# Designing a minibinder against a Bacillus DUF3990 domain-containing protein

Target sequence: MIVYHGTSEHRAKKILTDKTIKHEIDRVHHLIEELKTTDGYTYVSNKFSVAAYFGNLTTIVEDKESPYYYVFEIDIDESELHPDWDETNPNINLQLDTSRSYENLTVQESFDLFHSASINRGLQLGIDVKRYMQLPSTSYTYKGDFHIRNYSIEIIRTGKEKKEFPIKEVLKKFSWNTL

Starting binder: SSGLTREEIIAVMLDIGEPAGEKITRSFIAQPDTEETVREIVRVFVKHGLSFREIRFFLRLHPMLKAL

Predicted complex (target, then binder):
Amino acid sequence: MIVYHGTSEHRAKKILTDKTIKHEIDRVHHLIEELKTTDGYTYVSNKFSVAAYFGNLTTIVEDKESPYYYVFEIDIDESELHPDWDETNPNINLQLDTSRSYENLTVQESFDLFHSASINRGLQLGIDVKRYMQLPSTSYTYKGDFHIRNYSIEIIRTGKEKKEFPIKEVLKKFSWNTL
Amino acid sequence: SSGLTREEIIAVMLDIGEPAGEKITRSFIAQPDTEETVREIVRVFVKHGLSFREIRFFLRLHPMLKAL
């Protein structure tokens, strides 16, 4: 199954150096108990645009002046995917159907409802991770090339809206780097 | 390093097409960076239907939370 992981340029360069996407150890959120996340998971989307949206956000938070964010393409067995359990918190996600239990949520339902799933192991470049794409972040400022920045922003905004941006359309302006 | 200013957060939210987040951030721009302000921002984000991951992410832009 093909899924996508979006991240900052800083993190992507470390991934490329280490040859692995490590599962994230999330920082303890000391102020808001309801926002405590599940440790040891890497989050992925079935939509390239959703991964791009979070890749740009990660860049802005961590590397605010970085001109790029990165999207990694992952080919993984569906049996290794888990639901995005954090999105099932009814105190945070008010759009949940209060008449059902989410204890038996499937991976496909997780993608359908939340546009995300999770992986609880490291991912090896060249084995699990097949290719990556470098895209202009909202901090991209190169003169004479605002067309590629604006195209990347359209991909990001499509991902914010939880909509698919077809890969054929992405490839009109951007290219894969094979691992 | 230092977190984003509230004005920079507003600019990011506009660039990514999150007008609810921009409006919410503007309404809290003059308030002190306290735990109470952060909890109020979370309540307003929840009311506007932001996802769990979006809320955690936008709070990482907040200077007080970035210091933790």

All structures and outcomes here are computed predictions, not experimental results.

## 1. R39L

The starting binder is the first template, meaning the best design so far. Its Arg39, in helix 3, hydrogen-bonds to the backbone of target Leu31. Does R39L reduce affinity?

Yes, predicted affinity falls sharply, and the change is dropped. The candidate has no reliable pose, perhaps because a leucine side chain cannot donate that hydrogen bond.

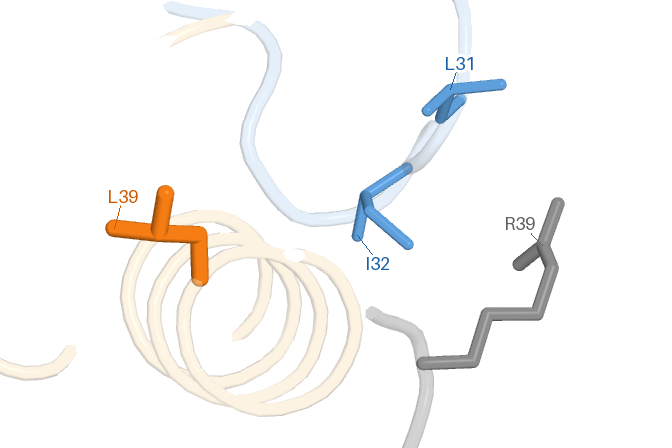
R39L overlaid on the template's pose near target Leu31 and Ile32, with the old side chain gray, the new one orange and target residues blue. Dashes in these pictures mark polar contacts in a single prediction; the description keeps to bonds found in a majority of the models.

## 2. R53F

Binder Arg53, in helix 4, rests against target Tyr43 and Phe54, forms salt bridges with Asp84 and Asp86, and makes a backbone hydrogen bond to Glu87. Suppose R53F is introduced: what happens to binding?

It is predicted to weaken greatly, so the template stays. No dependable pose emerges. Phenylalanine could pack against aromatic neighbors, but probably suits the acidic ones poorly.

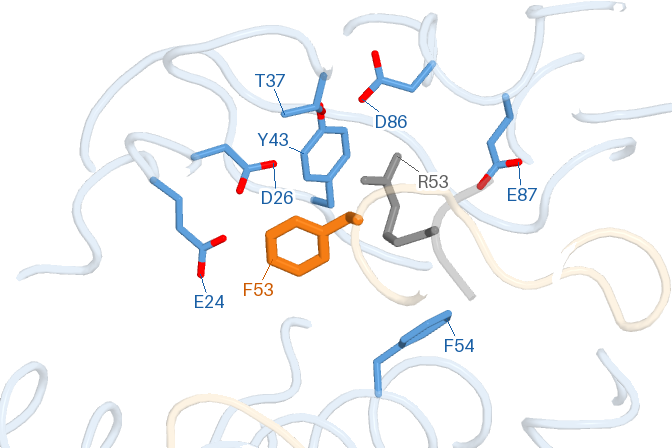
R53F overlaid on the template's pose near target Tyr43, Phe54 and Asp86.

## 3. R53Q

R53Q puts a neutral, polar side chain at the same aromatic and acidic site. Is this candidate going to bind worse?

Yes, far worse by prediction, and it is discarded. It cannot be placed with confidence, which suggests that polarity alone does not replace arginine's reach and charge.

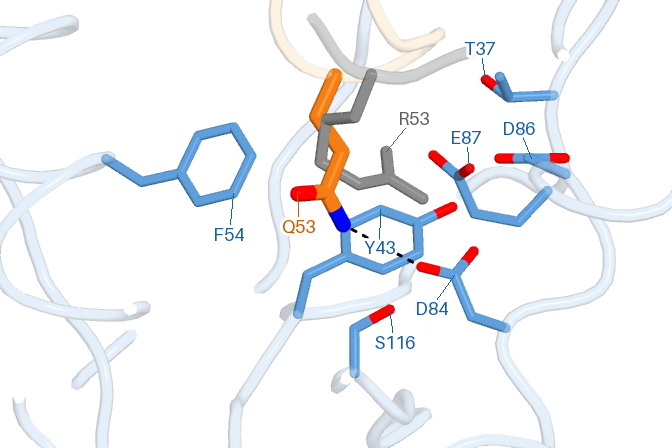
R53Q beside target Tyr43, Phe54, Asp84 and Asp86.

## 4. E35K+R53G

Binder Glu35 only grazes target Leu31, while binder Arg53 pairs with the target's aspartates. Would E35K+R53G make a stronger or a weaker candidate?

Weaker, the prediction says, and neither change is kept. The pose is uncertain. Losing the arginine is a plausible cause, though the two effects cannot be separated.

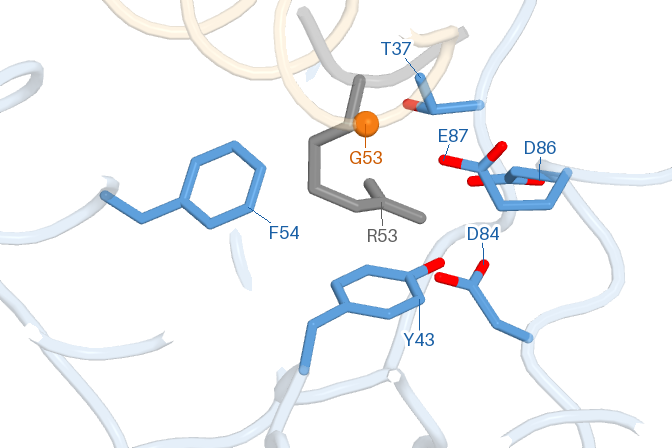
R53G beside target Phe54, Asp84 and Asp86.

## 5. R53G+F57N

R53G+F57N removes that same arginine along with binder Phe57, which lies against target Leu57 and Thr58. Is binding up, down or flat?

Down, as modelled, and the template stands. With no trustworthy pose, one can only infer that helix 4 gives up too much contact.

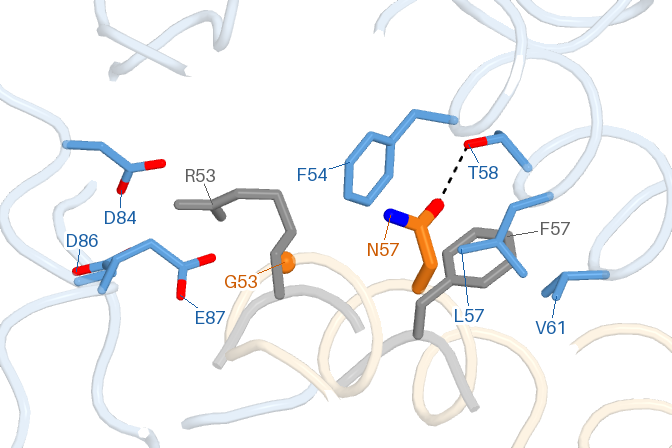
R53G+F57N near target Phe54, Leu57, Thr58 and Asp86.

## 6. L4F+L61Y

Binder Leu4, in the opening loop, touches target Lys64, and binder Leu61, in helix 4, touches target Val61. Would L4F+L61Y be a step backward?

Yes, predicted binding worsens, so both leucines stay. No clear pose appears, and either aromatic ring may be too bulky for its site.

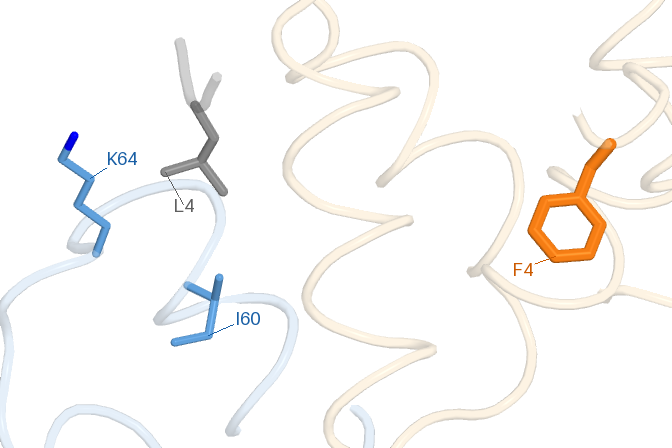
L4F overlaid on the template's pose near target Ile60 and Lys64.

## 7. V46K+R53G

Binder Val46, in helix 3, meets target Ile92 and Leu94, and binder Arg53 holds the acidic patch. Does V46K+R53G reduce affinity?

Yes, computed affinity drops steeply, and the pair is rejected. The placement is unreliable, but a charge beside hydrophobic residues could compound the loss of the arginine.

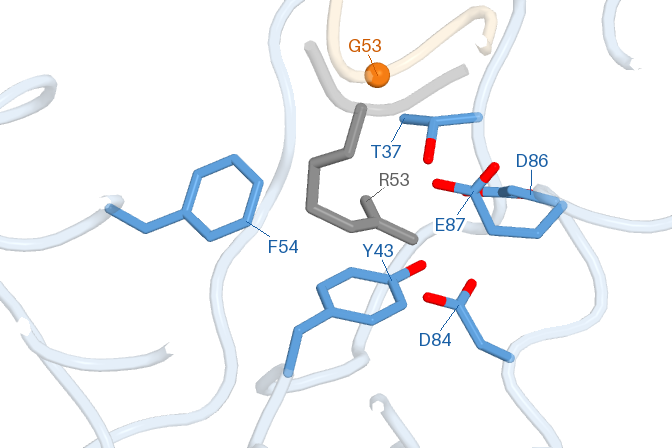
R53G overlaid on the template's pose near target Tyr43, Phe54 and Asp86.

## 8. L14W+F58I

Binder Leu14, in helix 1, has no lasting target contact, while binder Phe58 leans on target Leu57. Suppose L14W+F58I is introduced: what happens to binding?

Little change is predicted, and the template remains. Binder Trp14 finds no steady partner, and Ile58 only brushes target Leu57 and Val61, so the ring at 58 seems dispensable.

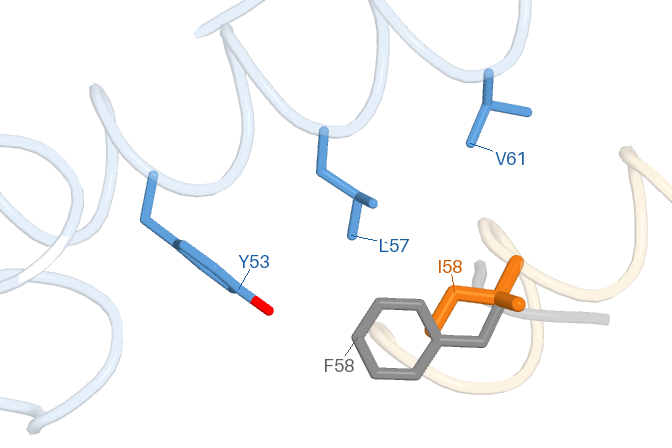
F58I beside target Tyr53, Leu57 and Val61.

## 9. F57N+P63K

In helix 4, binder Phe57 covers target Leu57 and Thr58, and binder Pro63 has no regular contact. Is F57N+P63K going to bind worse?

No, it is predicted to bind better, and it becomes the template. The new Asn57 still meets target Leu57, and the new Lys63 skims target His29. Several contacts disappear, including binder Glu8's salt bridge to target Lys64, so the contacts do not explain the gain. Replacing proline may steady the helix.

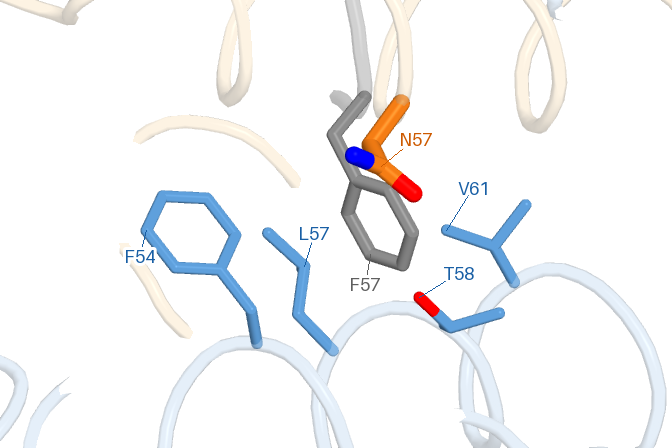
F57N beside target Leu57, Thr58 and Val61.

## 10. F52L+L59M

Binder Phe52 sits against target Leu35, Asp86, Glu87 and Ile92, with a backbone hydrogen bond to Glu87. Binder Leu59 just reaches target Leu35. Would F52L+L59M be stronger or weaker?

Much stronger by prediction, and both changes carry forward. Binder Leu52 keeps the hydrogen bond and most of the packing, while Met59 still hardly touches the target. Binder Glu8 gains target Tyr142 and a salt bridge to Lys143, though binder Arg53 loses its bridge to target Asp86. The binder may settle differently, but neither change can take sole credit.

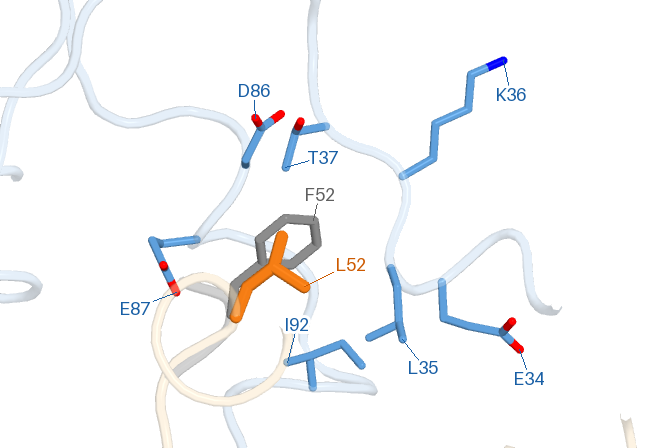
F52L beside target Leu35, Asp86, Glu87 and Ile92.

## 11. S1F+G17D

Binder Ser1 has no steady contact, and Gly17, in helix 1, lightly touches target Arg157 and Lys160. Up, down or flat: binding after S1F+G17D?

Far down in the prediction, so neither is kept. Binder Phe1 grazes target Lys64, Asp17 finds no partner, and binder Glu8 loses target Tyr142 and Lys143. The changes may unseat helix 1.

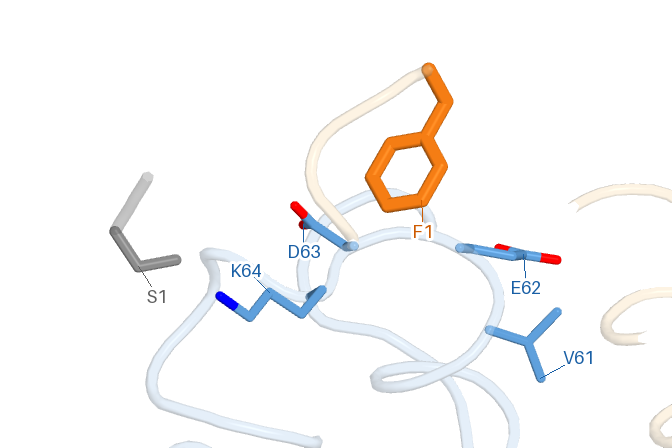
S1F near target Val61, Glu62 and Lys64, with the old binder overlaid on the new pose.

## 12. R39K+V42I

Binder Arg39 now lies on target Ile32 and forms a salt bridge with Glu34, while binder Val42 meets target Ile32 and Leu35. Would R39K+V42I be a step backward?

Yes, a large one in predicted binding, and the template holds. Both swaps are conservative, yet no convincing pose results. Exact shape may matter on this face of helix 3.

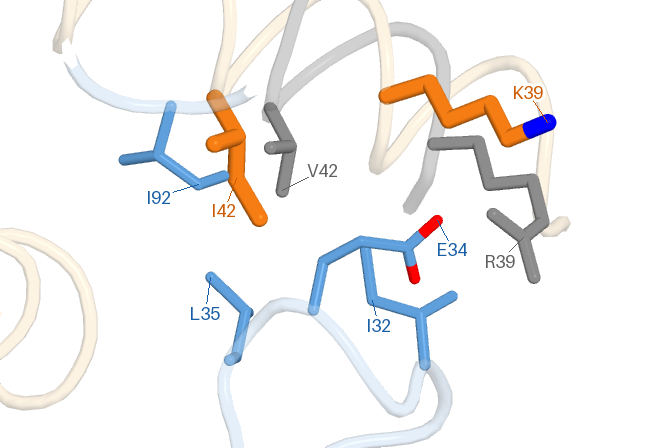
R39K+V42I overlaid on the template's pose near target Ile32, Glu34 and Leu35.

## 13. R39K+R53S

Binder Arg39 pairs with target Glu34, and binder Arg53 contacts target Tyr43, Phe54 and Glu87. Does R39K+R53S reduce affinity?

Yes, modelled affinity falls greatly, and both arginines stay. The pose is unresolved. Serine is probably too short to reach the aromatic rings, and lysine may add to the cost.

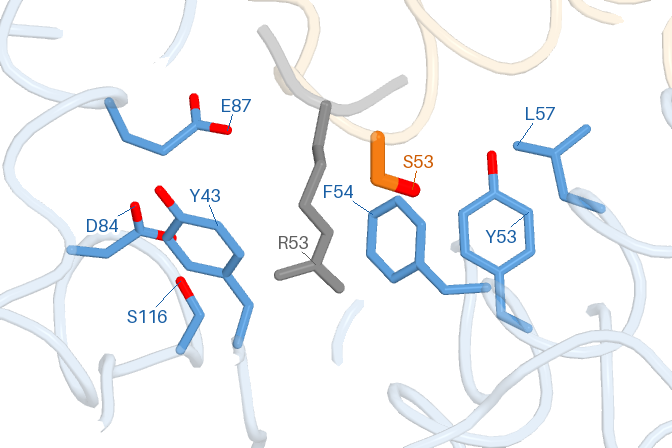
R53S overlaid on the template's pose near target Tyr43, Phe54 and Glu87.

## 14. E35M+M59L

Binder Glu35 skims target Leu31 and Ile32, and binder Met59 skims target Leu35. Suppose E35M+M59L is introduced: what happens to binding?

It is expected to weaken greatly, so the candidate is set aside. Binder Met35 packs against target Leu31 and Ile32, and binder Leu59 keeps only a faint contact. Binder Glu8 trades target Tyr142 and Lys143 for Lys64, reversing a gain from candidate 10. This hints that Met59 helps seat the binder, though E35M could also be responsible.

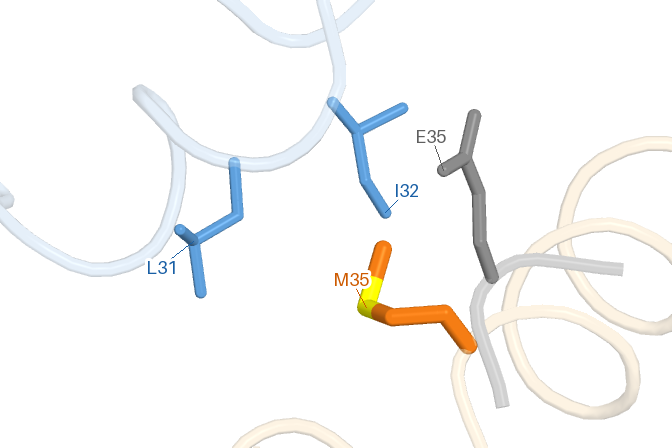
E35M beside target Leu31 and Ile32.

## 15. L52F+R53G

Binder Leu52 touches target Leu35, Asp86 and Ile92, and binder Arg53 touches target Tyr43 and Phe54. Both make backbone hydrogen bonds to target Glu87. Is L52F+R53G going to bind worse?

Yes, far worse as computed, leaving the template unchanged. No firm pose is found. Earlier templates accommodate Phe52, so the missing arginine is the likelier cause.

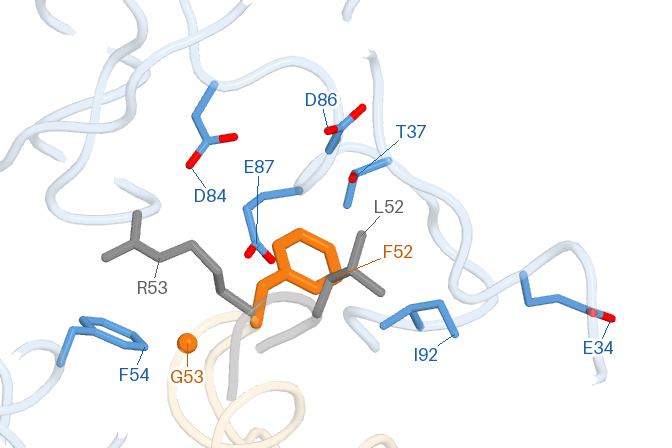
L52F+R53G overlaid on the template's pose near target Phe54, Glu87 and Ile92.

## 16. N57F

Binder Asn57 rests on target Leu57, and N57F restores the original phenylalanine. Would this be a stronger or a weaker candidate?

Stronger, the prediction says, and it becomes the template. The ring spans target Leu57, Thr58 and Val61, a largely nonpolar surface that probably suits it better than an amide. The pose also shifts: binder Ser2 gains a hydrogen bond to target Val61's backbone, and binder Glu8 moves from target Tyr142 and Lys143 to Lys64. Candidate 9's gain may therefore owe more to P63K, though that change is not tested alone.

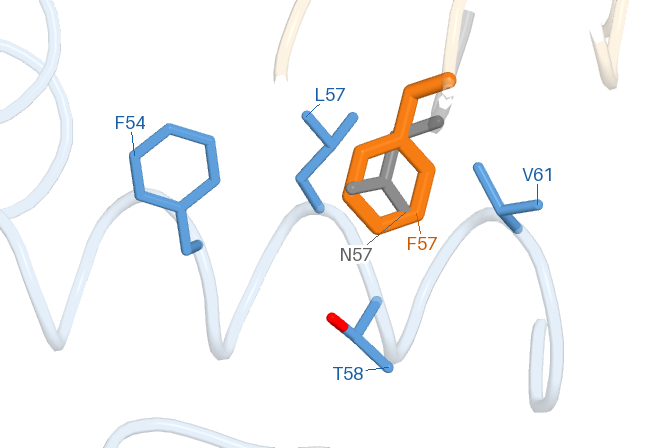
N57F beside target Leu57, Thr58 and Val61.

## 17. E35I+L52F

Binder Glu35 now lies against target Ile32, and binder Leu52 against target Glu87 and Pro90. Is binding up, down or flat after E35I+L52F?

About flat by prediction, so the template is retained. Binder Phe52 adds target Leu35, Asn91 and Leu96, but binder Ile35 only grazes target Ile32, and binder Val38 and Val42 lose some packing. The gains and losses may cancel.

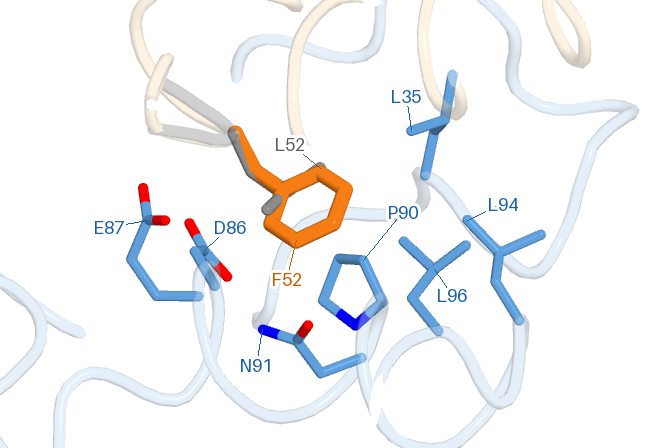
L52F beside target Leu35, Glu87, Pro90 and Leu96.

## 18. R53G

Binder Arg53 now has no salt bridge, but it still presses on target Phe54 and makes a backbone hydrogen bond to Glu87. Would R53G alone be a step backward?

Yes, predicted binding worsens greatly, and the arginine stays. Glycine scarcely reaches target Phe54 and Glu87, and helix 3 rearranges its contacts. Arginine's value probably goes beyond salt bridges to its packing, and glycine may also loosen helix 4.

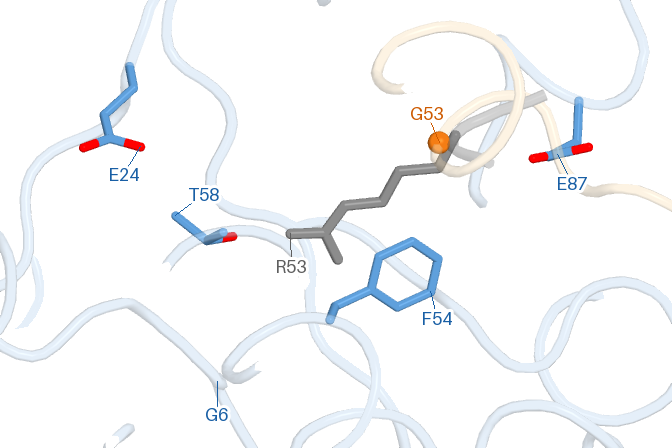
R53G beside target Phe54 and Glu87.

## What does this target want from a binder?

The best design is candidate 16, which carries F52L+L59M+P63K. It has a confidently modelled interface and is predicted to bind far better than the start.

Final binder: SSGLTREEIIAVMLDIGEPAGEKITRSFIAQPDTEETVREIVRVFVKHGLSLREIRFFMRLHKMLKAL

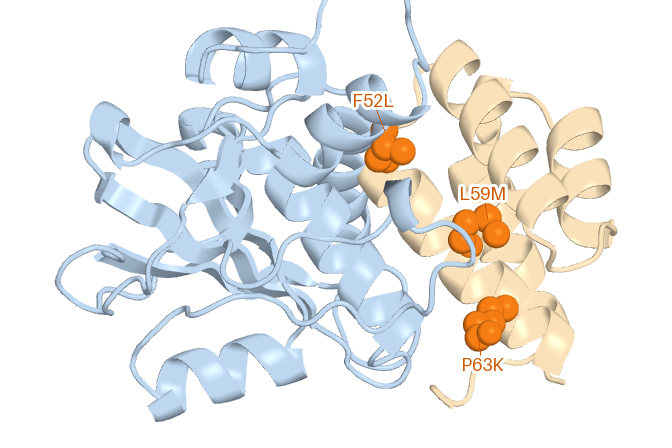
The final complex, with the target pale blue, the binder pale orange and the side chains of F52L+L59M+P63K as orange spheres.

The predictions favor an interface built on the binder's helix 4. Position 53 calls for arginine against target Phe54, since every candidate replacing it fares worse. In the final setting, position 57 prefers phenylalanine to asparagine, while 52 appears to accept leucine or phenylalanine. Met59 and Lys63 are worth keeping, though each arrives paired with another change. Binder Glu54, Arg56 and Arg60 make polar contacts with target Lys162, Asp86 and Glu62, respectively, but go untested.

On helix 3, the predictions favor Arg39 near target Glu34, with compact valines at 42 and 46 facing the hydrophobic patch of target Leu35 and Leu96. They argue against leucine at 39 and, from paired changes only, against lysine at 39 or 46, aspartate at 17, and aromatic rings at 1, 4 or 61.